# Nanobody substitutions against an Aureispira Dabb family protein

The target is a Dabb family protein from unclassified Aureispira, possibly a single domain of it.

Target sequence: MGCKLEKMLRHIVLFKIFDPEHNIPKAMAFFYTLPEIEEVQHFSLQQDQDSILLYTEFESKAALKIYLEHDIHTEVKRNTERLIEEKKIFDF

Starting nanobody, numbered sequentially along the chain: QVKLQQSGGGLVQPGGSLRLSCAASESISGKAAMGWYRQAPGNQRELVATIYRYGYISYADSVKGRFTISRDNAKNTVYLQMNNLEPGDTAVYYCNLLIWRLGVPPKEYWGQGTQVTVSS

Predicted starting complex, target first:
Amino acid sequence: MGCKLEKMLRHIVLFKIFDPEHNIPKAMAFFYTLPEIEEVQHFSLQQDQDSILLYTEFESKAALKIYLEHDIHTEVKRNTERLIEEKKIFDF
Amino acid sequence: QVKLQQSGGGLVQPGGSLRLSCAASESISGKAAMGWYRQAPGNQRELVATIYRYGYISYADSVKGRFTISRDNAKNTVYLQMNNLEPGDTAVYYCNLLIWRLGVPPKEYWGQGTQVTVSS
Repeated sequence: MGCKLEKMLRHIVLFKIFDPEHNIPKAMAFFYTLPEIEEVQHFSLQQDQDSILLYTEFESKAALKIYLEHDIHTEVKRNTERLIEEKKIFDF
Repeated sequence: QVKLQQSGGGLVQPGGSLRLSCAASESISGKAAMGWYRQAPGNQRELVATIYRYGYISYADSVKGRFTISRDNAKNTVYLQMNNLEPGDTAVYYCNLLIWRLGVPPKEYWGQGTQVTVSS
């Protein structure tokens, strides 16, 4: 049996945050619960002056769908949506 | 309902060190974030350091390399070790706690404030 060449699906979100001095720490606190979702294979956050880069990897589009619909993800979105001025999504 | 009791402030010479403590009335294990803010007269309250779930840490640029945030879950306490203090570090320091978990509205708590004064 040969090696199976599978590519991880990268789901990357760039958030621009309202009132970043006060809201980036709040958004980051919620985002750091996302790795509790089993389907997340890799997770990192980077922050800059007014932005947060959320980097995630998944085994498949099906795994990404489970993540997006997960109760944790839904609660994080609900608690952070008013803090977010703009977001851009990059899936590879 | 959560009480945050701060201690450890005071007067220090430039170049000196202080350690601030913030003891919580409940377990701090698994809390979404704990951190330190400061406010000098005439300024907005500014973020100093935050420790997040799983031990991730963030610092304000002005304190990187000089301040260290840590926590002791057994004592329900978060610390701010402040080294190489400068007059610009003079402020009231506030401990902050953000509690959140699935299915529960988030709650934020503040300590009473601790004065830190750095003077020659």

All structures and effects described here come from computational prediction, and none has been confirmed by experiment.

## Tyr56→Val

Tyr56→Val, in the nanobody's CDR2, is predicted to be tolerated, with no gain over the starting design, which is kept. Valine lies against target Tyr32 as tyrosine did, so this contact apparently needs no ring. Nearby, binder Arg53 and Tyr54 pick up contacts with Tyr32, while Tyr54 loses its hydrogen bond and packing with target Glu36.

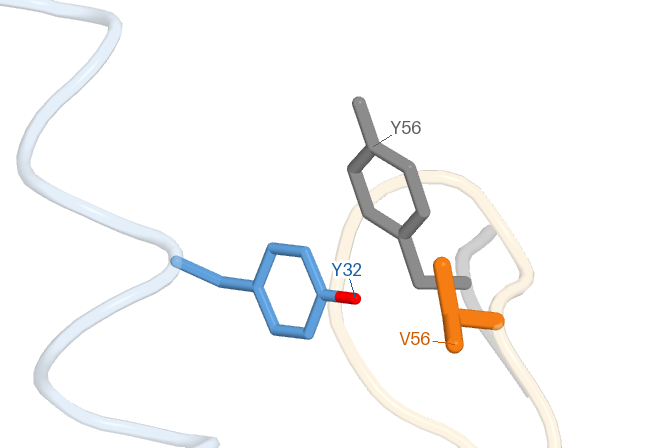
Tyr56→Val beside target Tyr32, with the old side chain in gray, the new one in orange and the target in blue. Throughout, dashed lines are the polar contacts of just the one model drawn; the text goes by what most predictions agree on, which may be fewer bonds.

## Leu98→Phe

In CDR3, Leu98→Phe is predicted to improve binding. Leucine only grazes target Ala29, whereas phenylalanine rests against Lys26, Ala29 and Phe30 on a target helix. The larger ring probably fills nonpolar space that leucine leaves open. An unfavorable approach between binder Glu46 and target Glu21 also disappears, as does the contact of binder Pro106 with target Asn79. This candidate becomes the best design so far.

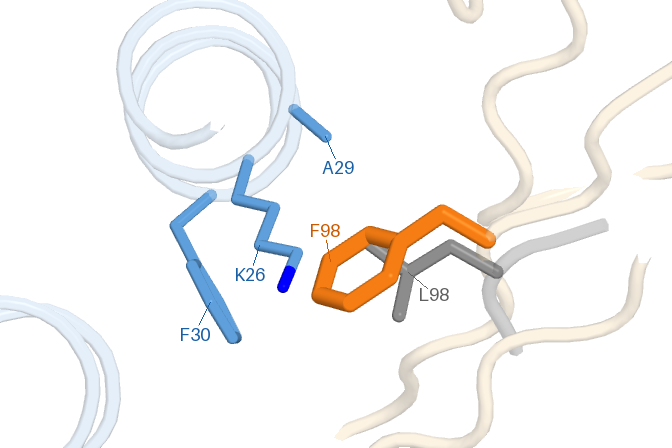
Leu98→Phe with target Lys26, Ala29 and Phe30.

## Ala33→Ser and Arg53→Phe

Pairing Ala33→Ser in CDR1 with Arg53→Phe in CDR2 is predicted to impair binding, and neither is kept. Serine, like alanine, scarcely reaches target Ala29. Phenylalanine retains arginine's contact with target Thr33 but cannot form its salt bridge to Glu36, and binder Leu102 loses contact with target Ile72. The cost cannot be assigned to either substitution alone.

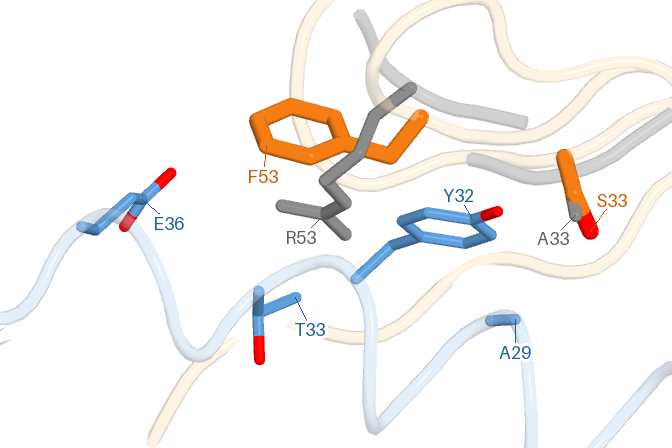
Ala33→Ser and Arg53→Phe with target Ala29, Tyr32, Thr33 and Glu36.

## Tyr52→Phe and Arg53→Phe

Together, the CDR2 substitutions Tyr52→Phe and Arg53→Phe are predicted to be severely damaging and are discarded. In the best design so far, Tyr52 lies across target Pro25, Met28, Ala29 and Tyr32. The candidate removes both its hydroxyl and the charge of Arg53, and it cannot be placed reliably on the target, so its contacts are unknown.

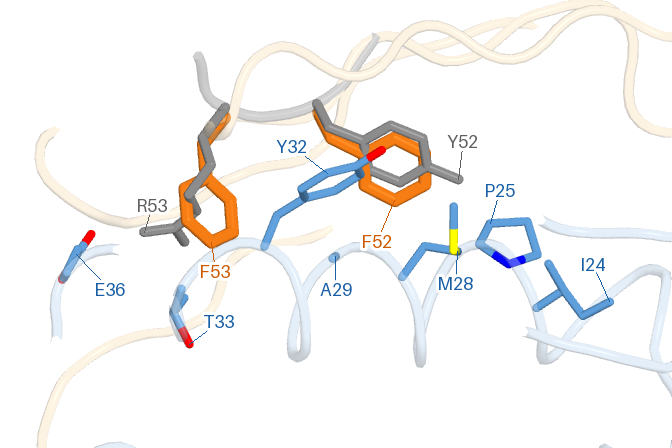
Tyr52→Phe and Arg53→Phe laid onto the earlier design's pose, near target Pro25, Met28, Ala29, Tyr32, Thr33 and Glu36.

## Tyr56→Phe and Glu108→Ser

A candidate with Tyr56→Phe in CDR2 and Glu108→Ser in CDR3 is predicted to impair binding greatly and is dropped. No dependable binding geometry emerges. Tyr56 had contacted target Tyr32, and Glu108 had formed a salt bridge with target Lys26. Because position 56 accepts valine, the lost charge pair is the likelier cause, although this is not isolated.

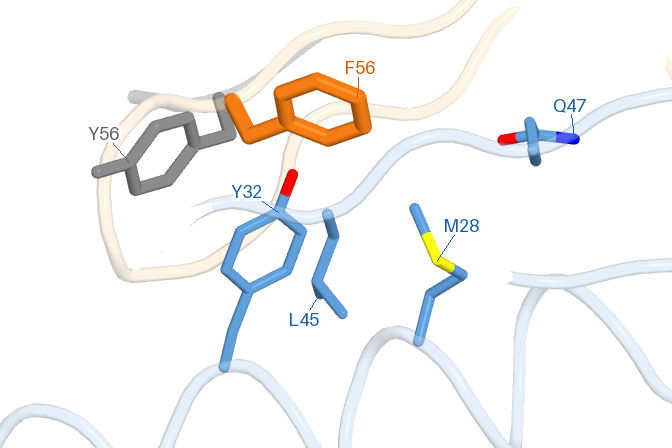
Tyr56→Phe laid onto the earlier design's pose, near target Met28, Tyr32, Leu45 and Gln47.

## Tyr56→Gln and Phe98→Trp

Tyr56→Gln in CDR2 with Phe98→Trp in CDR3 is predicted to be tolerated, leaving the best design so far unchanged. Glutamine maintains the contact with target Tyr32. Tryptophan still meets target Lys26 and Phe30 but no longer Ala29, and binder Arg53 loses its salt bridge to target Glu36. Position 98 seems able to accommodate a larger aromatic ring.

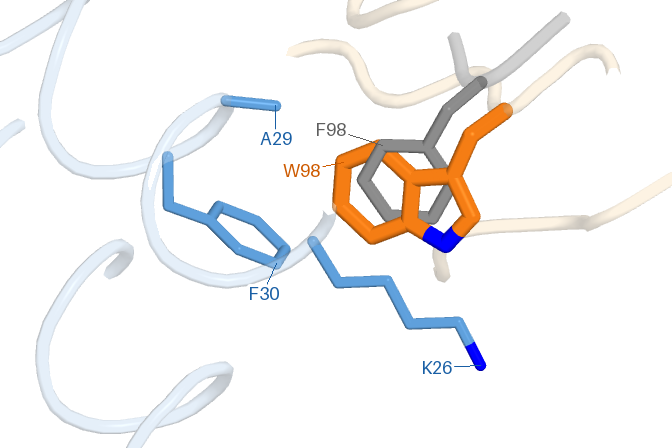
Phe98→Trp with target Lys26, Ala29 and Phe30.

## Arg53→Lys and Ser58→Phe

The CDR2 pair Arg53→Lys and Ser58→Phe is predicted to be neutral and is not adopted. Lysine preserves the salt bridge to target Glu36 but gives up the contact with Thr33. At position 58, nonpolar packing replaces serine's hydrogen bond to Gln47, on a target strand, which suggests that this bond is replaceable.

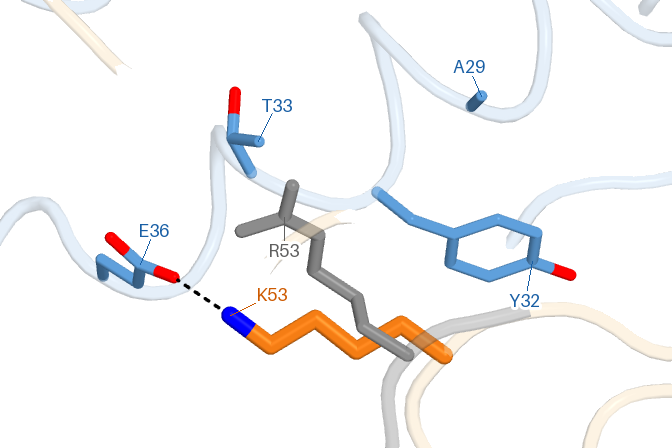
Arg53→Lys with target Ala29, Tyr32, Thr33 and Glu36.

## Tyr52→Phe

On its own, Tyr52→Phe in CDR2 is predicted to be highly damaging, so tyrosine stays. Phenylalanine touches the same target residues, Pro25, Met28, Ala29 and Tyr32, and the contacts therefore do not explain the loss. The missing hydroxyl evidently matters to the prediction, though its role is unclear. This substitution could by itself account for the result of its earlier pairing with Arg53→Phe.

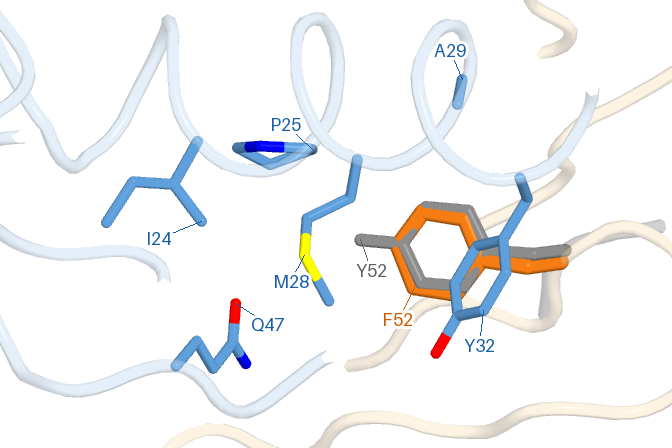
Tyr52→Phe with target Ile24, Pro25, Met28, Ala29, Tyr32 and Gln47.

## Lys31→Arg

In CDR1, Lys31→Arg is predicted to be tolerated without benefit, and lysine is retained. Lysine only brushes target Glu36, while arginine forms a salt bridge with it and leans on Thr33. Binder Leu102 meanwhile loses contact with target Asp71. The added charge pair brings no net gain, perhaps because surface salt bridges compete with water.

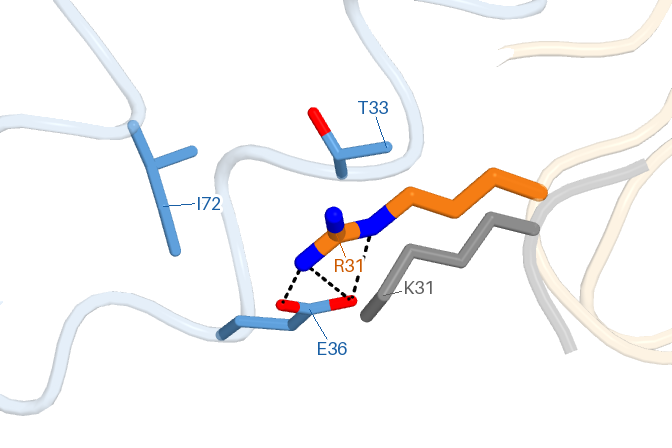
Lys31→Arg with target Thr33, Glu36 and Ile72.

## Arg101→Val

The CDR3 substitution Arg101→Val is predicted to leave binding essentially unchanged and is not carried forward. Neither side chain makes lasting contact with the target, which probably explains why such different chemistry has so little effect.

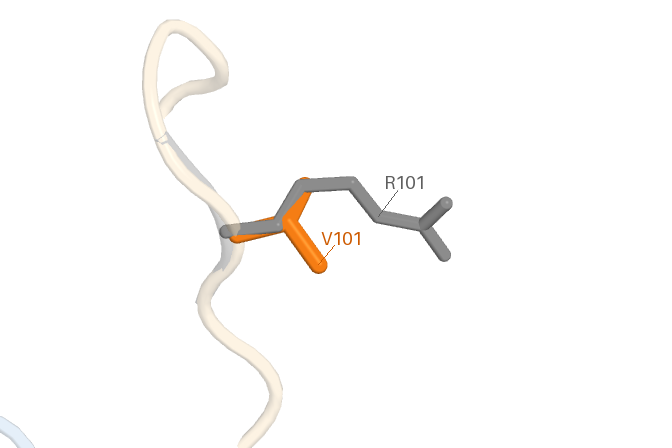
Arg101→Val, with no target residue close enough to be drawn.

## Ala33→Ile

Ala33→Ile, in CDR1, is predicted to impair binding severely and is rejected. Alanine sits just within reach of target Ala29, and with isoleucine the complex can no longer be modelled with confidence. The bulky, branched side chain may crowd the target helix or neighboring binder residues.

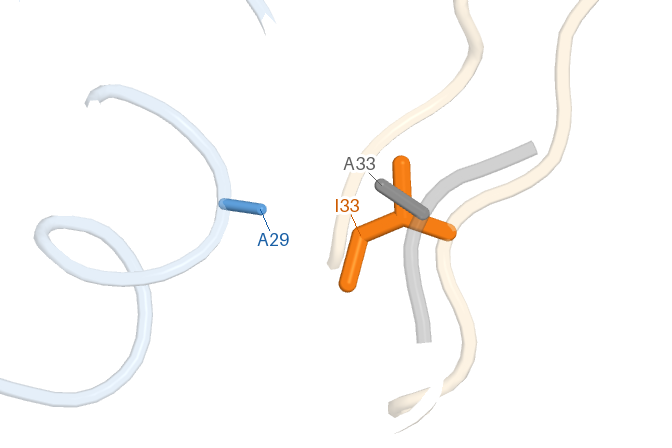
Ala33→Ile beside target Ala29.

## Arg53→Leu

Arg53→Leu in CDR2 is predicted to be tolerated, and the best design so far stands. Leucine keeps the contact with target Thr33 and forfeits the salt bridge to Glu36. In CDR3, binder Trp100 gains target Ala29 while losing Glu75 and Val76, and binder Leu102 loses target Asp71. A positive charge at position 53 appears dispensable.

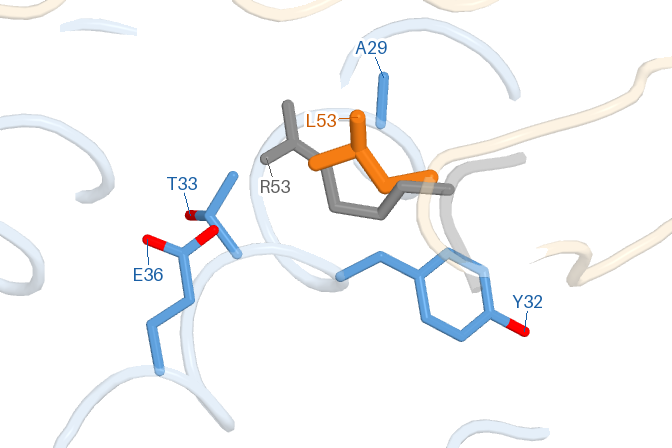
Arg53→Leu with target Ala29, Tyr32, Thr33 and Glu36.

## Tyr52→Trp and Tyr56→Val

Combining Tyr52→Trp and Tyr56→Val in CDR2 is predicted to be very damaging, and both are set aside. The two tyrosines had shared target Tyr32, with Tyr52 also covering Pro25, Met28 and Ala29, but this candidate has no trustworthy placement. Since Tyr56→Val was tolerated in the starting design, suspicion falls on the tryptophan.

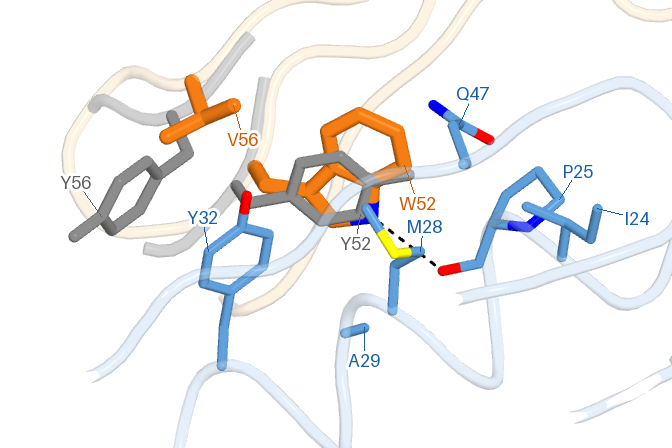
Tyr52→Trp and Tyr56→Val with target Ile24, Pro25, Met28, Ala29, Tyr32 and Gln47.

## Tyr52→Trp

Made alone, Tyr52→Trp is predicted to impair binding greatly and is not kept. The model again finds no reliable complex, so this substitution suffices to explain the preceding result. Tryptophan is larger than tyrosine and, like phenylalanine, lacks its hydroxyl. The site along target Pro25, Met28, Ala29 and Tyr32 seems to need tyrosine's particular shape and polar tip.

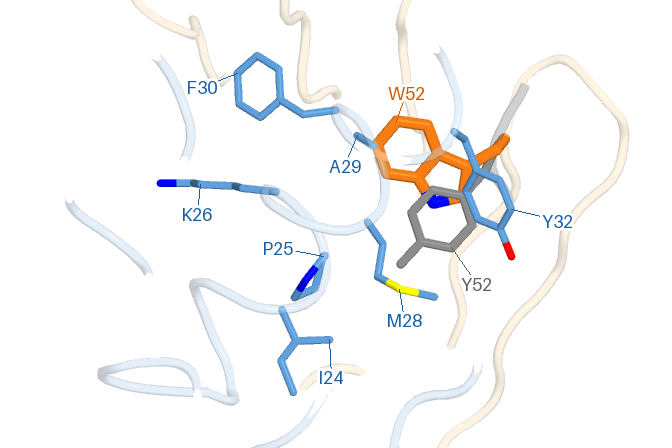
Tyr52→Trp laid onto the earlier design's pose, near target Pro25, Met28, Ala29 and Tyr32.

## Phe98→Val

In CDR3, Phe98→Val is predicted to be strongly damaging, so phenylalanine remains. Without the ring against target Lys26, Ala29 and Phe30, the nanobody's position becomes uncertain. Reach probably matters here: valine is too short, leucine makes marginal contact, and both phenylalanine and tryptophan extend to the helix.

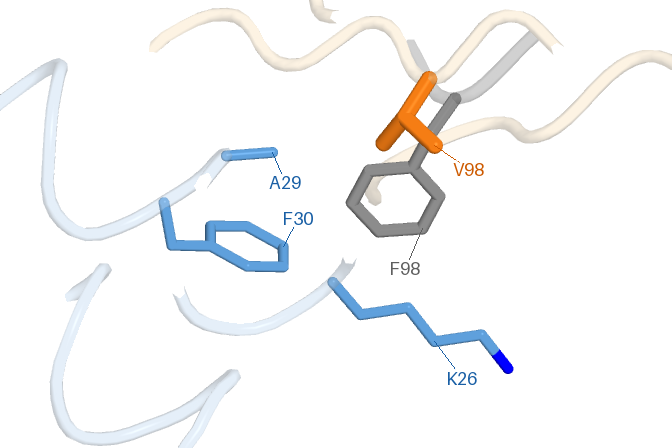
Phe98→Val with target Lys26, Ala29 and Phe30.

## Ser58→Arg

The CDR2 substitution Ser58→Arg is predicted to impair binding sharply and is discarded. Serine had hydrogen-bonded to target Gln47, whereas the arginine candidate yields no credible arrangement. Phenylalanine was tolerated here alongside Arg53→Lys, so neither bulk nor loss of the hydrogen bond is a sufficient explanation. Arginine's charge or length may suit this site poorly.

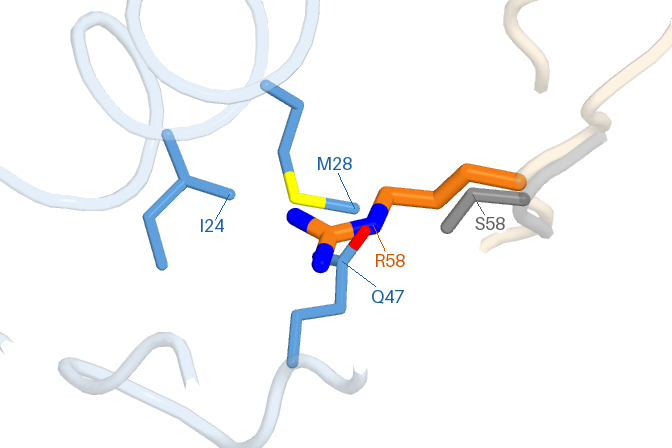
Ser58→Arg laid onto the earlier design's pose, near target Ile24, Met28 and Gln47.

## Arg53→Phe and Tyr56→Asn

Arg53→Phe with Tyr56→Asn, both in CDR2, is predicted to be advantageous, and the candidate becomes the best design so far. Phe53 gives up arginine's contacts with target Thr33 and Glu36 without forming stable new ones, while Asn56 still meets target Tyr32. In the framework, binder Tyr37 gains a hydrogen bond to the backbone of target Glu21, possibly reflecting a small shift in how the nanobody sits. Neither substitution can be credited alone, and the contrast with the Ala33→Ser pairing suggests that the outcome with Phe53 depends on what accompanies it.

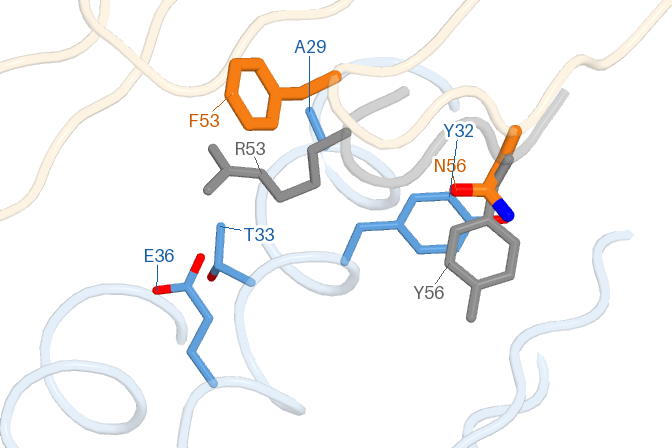
Arg53→Phe and Tyr56→Asn with target Ala29, Tyr32, Thr33 and Glu36.

## Tyr54→Asn

Tyr54→Asn, in CDR2, is predicted to improve binding greatly and is adopted. Asparagine keeps the contact with target Tyr32 but loses tyrosine's hydrogen bond to Glu36. The adjacent binder Phe53 now settles against target Tyr32 and Thr33. The smaller residue may give that ring room or let the loop turn more comfortably, outweighing the lost bond.

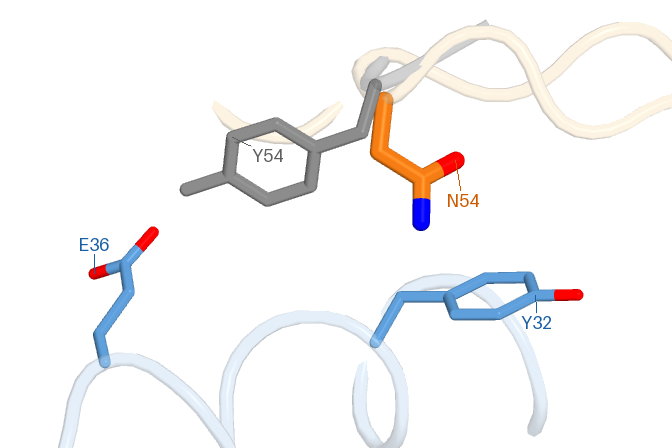
Tyr54→Asn with target Tyr32 and Glu36.

## Final design

The best design overall carries Arg53→Phe, Tyr54→Asn, Tyr56→Asn and Leu98→Phe. Its interface is modelled with confidence, and it is predicted to bind far better than the starting nanobody.

Final sequence: QVKLQQSGGGLVQPGGSLRLSCAASESISGKAAMGWYRQAPGNQRELVATIYFNGNISYADSVKGRFTISRDNAKNTVYLQMNNLEPGDTAVYYCNLFIWRLGVPPKEYWGQGTQVTVSS

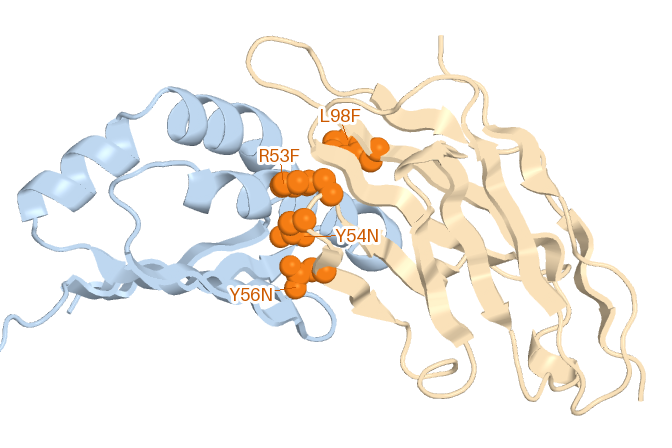
The final complex, with the target in pale blue, the nanobody in pale orange and side chains that differ from the start as orange spheres.

## What the target wants from a binder

The predictions favor aromatic coverage of the target's helical surface from Pro25 to Thr33. Binder position 52 needs tyrosine against Pro25, Met28, Ala29 and Tyr32, and position 98 favors a large ring, such as phenylalanine against Lys26, Ala29 and Phe30. Around target Tyr32 and Thr33, the preferred combination is binder Phe53 with compact asparagines at 54 and 56. Binder Trp100, Leu102 and Pro106, never varied, extend the packing to target Phe30, Thr33, Ile72, Glu75 and Val76.

Polar contacts complete the modelled interface. Binder Tyr37 and Leu47 hydrogen-bond to target Glu21, binder Ser58 to target Gln47, and the backbone of binder Gly103 to target Glu75. Binder Glu108 engages target His22 and Lys26, and is probably worth keeping acidic. Binder Lys31 pairs with target Glu36, but bonds to Glu36 from positions 53 and 54 are expendable.

The predictions argue against phenylalanine or tryptophan at binder position 52, a short side chain at 98, a bulky branched one at 33 and arginine at 58.